Client: My target is a Nudix hydrolase domain-containing protein from Nostocaceae. The site mixes aromatic rings with acidic and basic side chains, many on loops. How does a binder cover the greasy parts while satisfying the charges?

The target is: MSTQPIIKKAIAYVTNKDELMVFTHTDFPDAGVQVPAGTVEESEEPSEAVLREVYEESGVKGVCIIELLGIYQYNMTPYRNEIQERYVYHLELTQSTPSTWRHWEIHSSTSKNPIAFDFYWVKLDSSNVALAGGQGYFLSKLVRKIKNSGSSTNA

My starting 65-residue minibinder is: SLKERAFAFVREARQREEFRKNPSRENLDRLVAEFLESQGLTAGGLSAAELKMIESIATIALFPR

Predicted starting complex, target first:
């Protein structure tokens, strides 16, 4: 009987008002537009993992978790023989960032050529937000949530 | 096809701890090189589009969260 391991992942929808933090890989743009994400470690809760991954990948510490938007499964075939159980969190920015910035992955015993990420912000109510790897599963939920909250904030 | 063989190779290679736990540019380059060697190919024997396709497949296998 063939089995695919189930791997827990945390995914971060980091917002600043109506904008979403996204990135591309500096040297490999064909990987597409993504949000911070990563594997939940054995002794780690998904909420801890999502904060750690935002910091490791973007360098941003000034965020707070608003809520868990949901959990879904994503089959990584044909790229990997695994099913990902993805925990998707809404986070808000609490300290300013540049409009664009480059960040290098943090590794303790690292290679001489670390992977670089180019970060920027995109409008959430734009139909142009297409996330790679199925990461956008809960984007429509986030958009509705922000529209409902924001309908009275600009009065 | 070359694309199908690349997918099969990266799925199998991804089971190795070095590719699963320690994604890096060095490990990406090694994965691509191992695939080409397994196929009896060199980068110079491929079109730019073929090489980019292989690199993209390896990138997605190793680095997307």

Consultant: We can judge each binder mutant against the current lead, initially your starting design. All structures and binding changes here are computational predictions, not observations.

Client: Up, down or flat: where does F7Q take binding?

Consultant: Down, in the prediction. Binder Phe7, in helix 1, lies against target Pro78 and Tyr79. Glutamine keeps only the proline contact, suggesting that a ring covers this patch better.

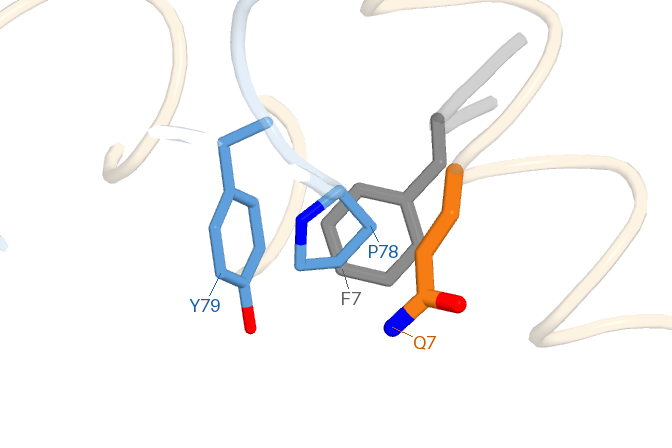
F7Q beside target Pro78 and Tyr79, with the old side chain gray, the new one orange and target residues blue. In every panel, a dashed line is a polar contact in that particular model; the text goes by what most predictions agree on, which may be fewer bonds.

Client: What is the expected outcome of K52Y+R65K?

Consultant: Probably unchanged binding, so the lead stays. In helix 4, Tyr52 replaces a salt bridge to target Asp30 with a hydrogen bond. At the binder's tail, Lys65 loses arginine's salt bridges to target Glu57 and Glu105. The contacts don't explain why that costs so little.

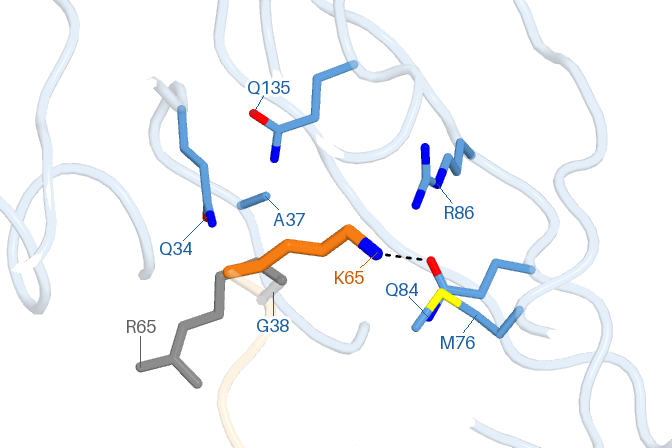
R65K with target Gln34, Ala37 and Gly38.

Client: Is F7Y+R14K+E26D tolerated without loss of affinity?

Consultant: No, predicted affinity falls. Binder Tyr7 and Lys14 keep the old contacts. In helix 3, the shorter Asp26 still reaches the backbone of target Lys112 but loses hydrogen bonds to Ser111 and Asn113. That may be the cost, though the mutation isn't isolated.

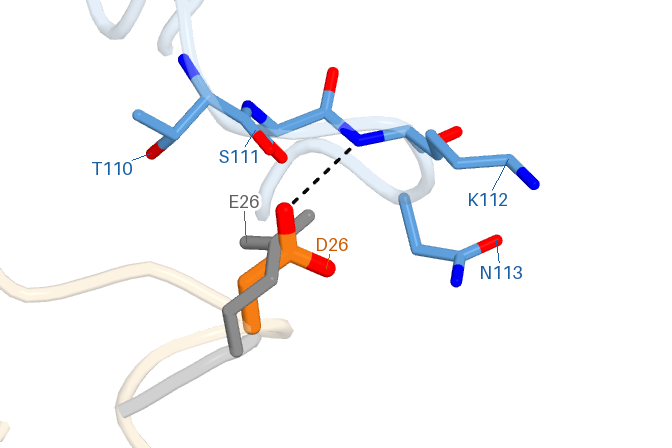
E26D with target Ser111, Lys112 and Asn113.

Client: What does R25T+L28I+I60W do to affinity?

Consultant: It sharply reduces predicted affinity, leaving no reliable bound arrangement. In the lead, binder Arg25 only grazes the target, Leu28 meets target Phe28, and Ile60 meets target Tyr79. Tryptophan may be too bulky, but any of these mutations could contribute.

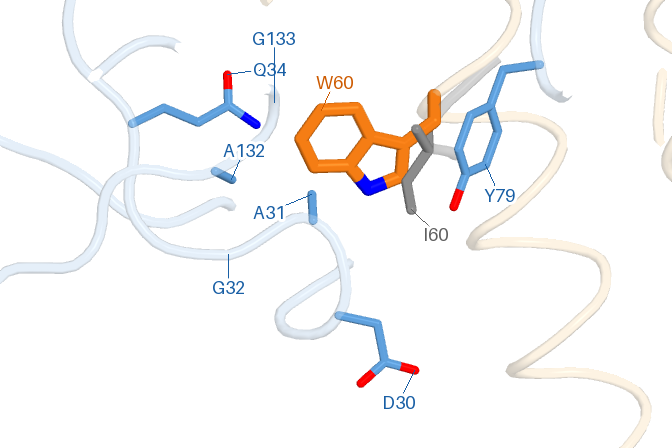
I60W with target Asp30, Gln34 and Tyr79.

Client: Does R14M send binding up, down or neither?

Consultant: Up, by prediction, making this the current lead. Binder Arg14, in helix 1, puts its positive charge near target Arg80. Methionine keeps that contact without the charge, plausibly relieving repulsion, although binder Pro64 loses its backbone hydrogen bond to the same arginine.

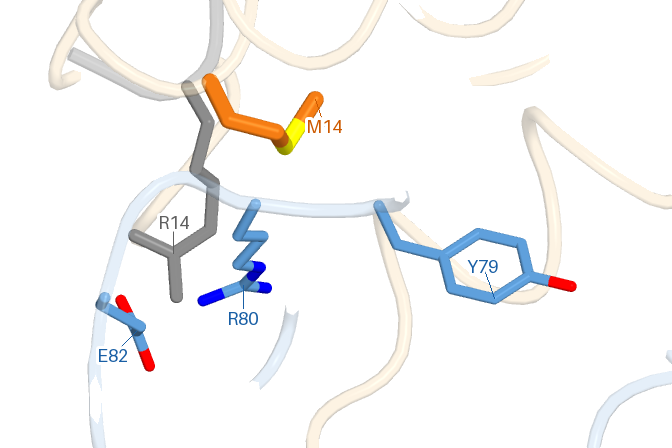
R14M with target Tyr79, Arg80 and Glu82.

Client: What should I expect from A61F?

Consultant: Probably greatly diminished binding. Binder Ala61, in helix 4, nestles against target Tyr79 while its backbone hydrogen-bonds to target Arg80. With phenylalanine, no convincing complex emerges, suggesting too little room for a ring.

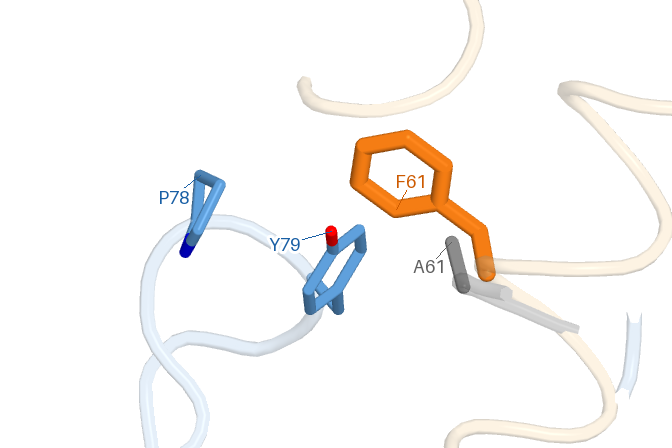
A61F with target Pro78 and Tyr79.

Client: Is F7H tolerated?

Consultant: Yes, with predicted affinity about unchanged, so the lead stays. Histidine keeps contact with target Pro78 and Tyr79, though binder Val10 loses touch with that tyrosine. Unlike glutamine, histidine preserves a flat ring, which may be what matters.

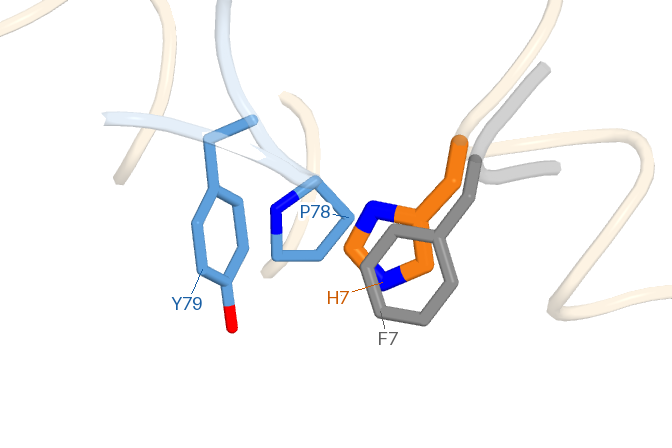
F7H with target Pro78 and Tyr79.

Client: What happens to affinity with K21N+R25S+F63W?

Consultant: It is predicted to drop. Binder position 21 makes no lasting contact either way. Ser25 trades target Asp27 and Phe28 for Asn113. In helix 4, Phe63 touches target His25, Phe28 and Ile115, whereas tryptophan retains only Ile115. The larger ring may fit poorly, but its effect is mixed with the others.

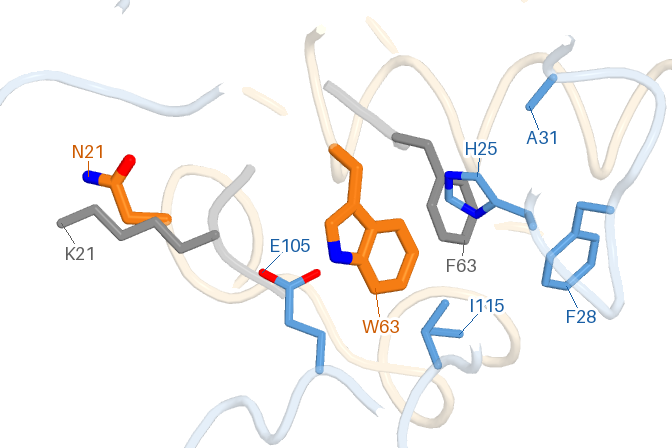
F63W and K21N, with target His25, Phe28 and Ile115.

Client: Up, down or flat for A61Y?

Consultant: Far down, as modelled. No dependable arrangement replaces alanine's contacts with target Tyr79 and Arg80. Tyrosine fares like phenylalanine, strengthening the inference that this position needs a small side chain.

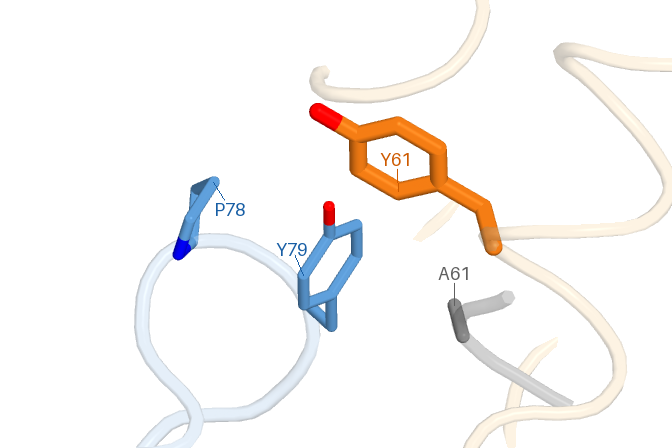
A61Y with target Pro78 and Tyr79.

Client: What is the expected result of F7H+Q15E+S56K?

Consultant: Probably improved binding, and it becomes the current lead. Binder His7 preserves the ring contacts. Also in helix 1, Glu15 hydrogen-bonds to target Asn81, where glutamine had no stable partner. Lys56, in helix 4, still touches target Asp30 but loses serine's hydrogen bond. Since F7H alone is about neutral, Glu15 is a plausible contributor, though unproven.

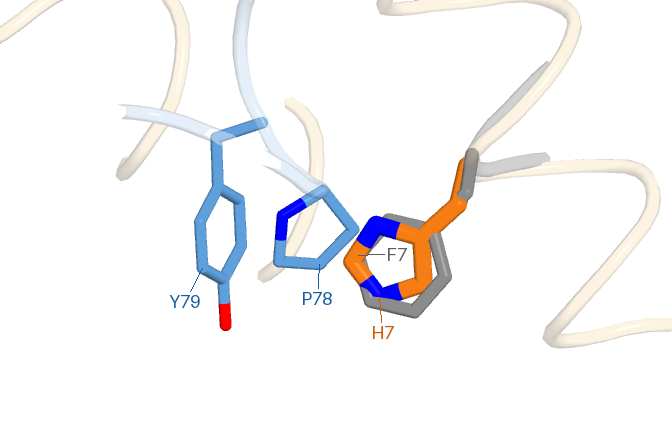
F7H, from the combined mutant, with target Pro78 and Tyr79.

Client: Can the binder take R11E+R65L without losing affinity?

Consultant: Yes, computed affinity is about level, and the lead stays. In helix 1, Glu11 hydrogen-bonds to target Thr77 instead of the Pro78 backbone. Binder Leu65 gives up the salt bridges but finds target Ala132, Gly133 and Gln135. New contacts may offset the lost ones.

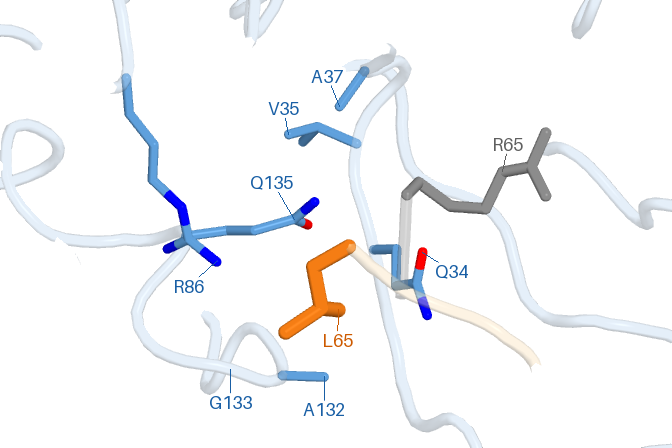
R65L with target Gln34, Ala132, Gly133 and Gln135.

Client: What does N22S+T59I+F63T do to affinity?

Consultant: It greatly reduces modelled affinity, and the binder shifts. Its loop residue Ser22 settles against target His107, while Ile59 moves from target Asp30 and Ala31 to His25 and Phe28. Binder Thr63 hydrogen-bonds to target His25 but loses Phe28 and the backbone bond to Gln34. Binder Glu15 also loses its hydrogen bond. Removing the ring may unseat the interface, but no single mutation can be blamed.

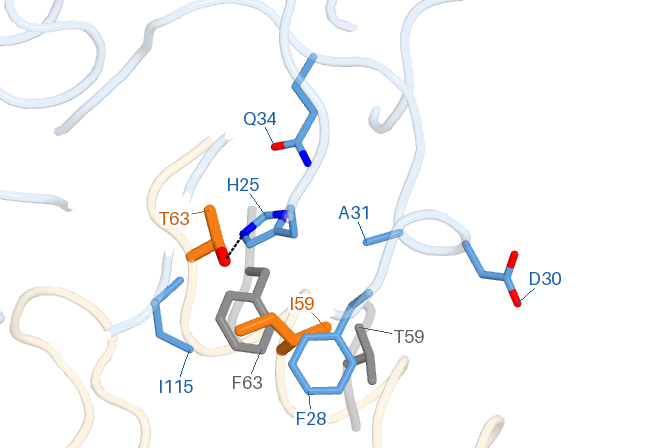
F63T and T59I with target His25, Phe28, Asp30 and Gln34.

Client: Which way does K56S+P64R move binding, if at all?

Consultant: Up, in the prediction, so this is now the current lead. Binder Ser56 regains its hydrogen bond to target Asp30. In the tail, Pro64 rested against target Met76 and Arg80. Arginine instead touches target Ala31 and Ala132, hydrogen-bonds to the Ala31 backbone, and bonds to Arg80 through its own backbone. Better hydrogen bonding at either position could explain the gain.

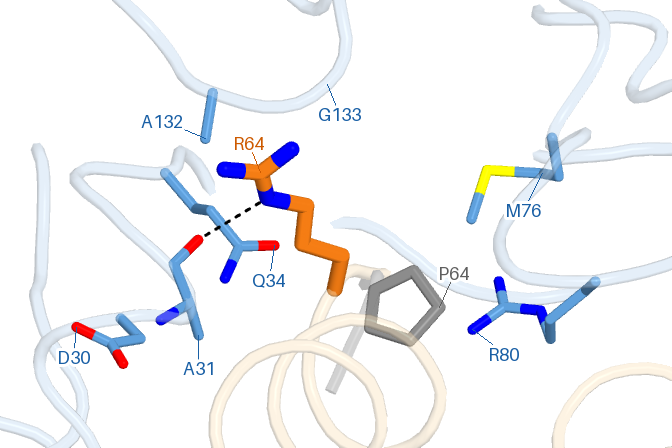
P64R with target Ala31, Met76, Arg80 and Ala132.

Client: What outcome is expected for I60M?

Consultant: Probably diminished binding. Both side chains contact target Tyr79 from helix 4, and binder Arg20 even gains a salt bridge to target Glu82, so the contacts don't explain it. Perhaps branched isoleucine fits more firmly than flexible methionine.

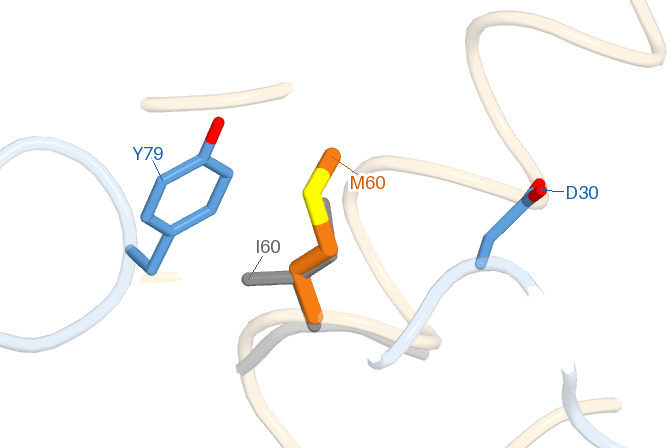
I60M with target Asp30 and Tyr79.

Client: Is T59S tolerated?

Consultant: Yes, with predicted affinity much the same, so the lead keeps threonine. Binder Thr59 leans on target Phe28 and Asp30, whereas serine merely brushes Asp30. Threonine's methyl group seems to add little.

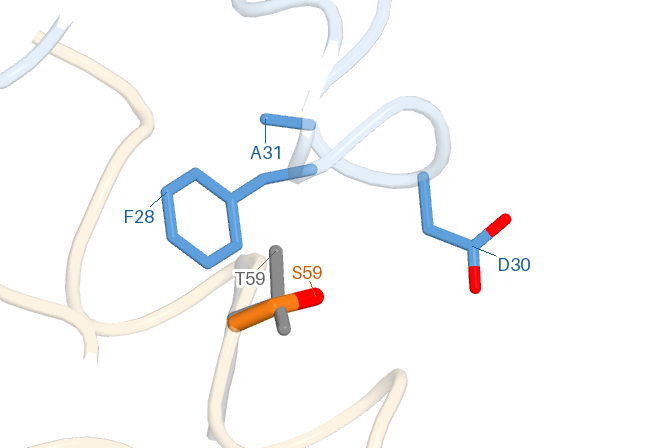
T59S with target Phe28, Asp30 and Ala31.

Client: How does M14D+S56H+R65D affect affinity?

Consultant: It lowers predicted affinity steeply. Binder His56 keeps the hydrogen bond to target Asp30, but Asp14 sits near target Glu82. Binder Asp65 faces target Glu57, formerly arginine's salt-bridge partner, although it gains a bridge to target Lys9. Binder Lys52 also loses its bridge to Asp30. Repulsion between acids is a reasonable explanation, without singling out either aspartate.

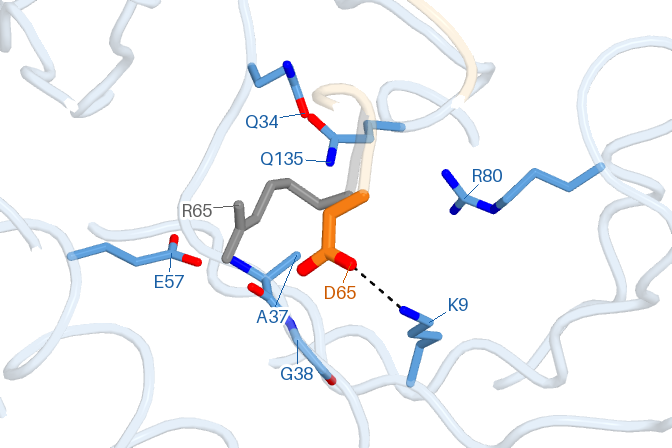
R65D with target Lys9, Ala37 and Glu57.

Client: Which design comes out best overall?

Consultant: The lead reached with K56S+P64R, predicted to bind far better than the start, with a confidently modelled interface. Position 56 is serine again, so the net change is F7H+R14M+Q15E+P64R.

Its sequence is: SLKERAHAFVREAMEREEFRKNPSRENLDRLVAEFLESQGLTAGGLSAAELKMIESIATIALFRR

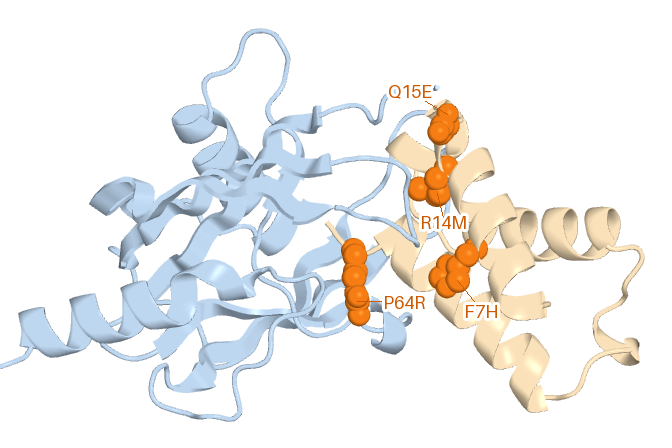
The final complex, with the target pale blue, the binder pale orange and side chains that differ from the start as orange spheres.

Client: So what does this target want from a binder?

Consultant: Around target Pro78 and Tyr79, the predictions favor a ring such as phenylalanine or histidine at binder position 7, isoleucine at 60 and small alanine at 61. Beside target Arg80, they favor uncharged methionine at 14.

Less certainly, because the evidence comes from combined mutations, they favor binder Phe63 against target His25, Phe28 and Ile115, plus hydrogen bonds from binder Glu15, Ser56 and Arg64 to target Asn81, Asp30 and the Ala31 backbone, respectively.

Binder positions 11, 52, 59 and 65 appear to allow some variation. The predictions argue against bulky rings at 61 and, more tentatively, against replacing Phe63 or placing like charges near target Arg80, Glu82 or Glu57.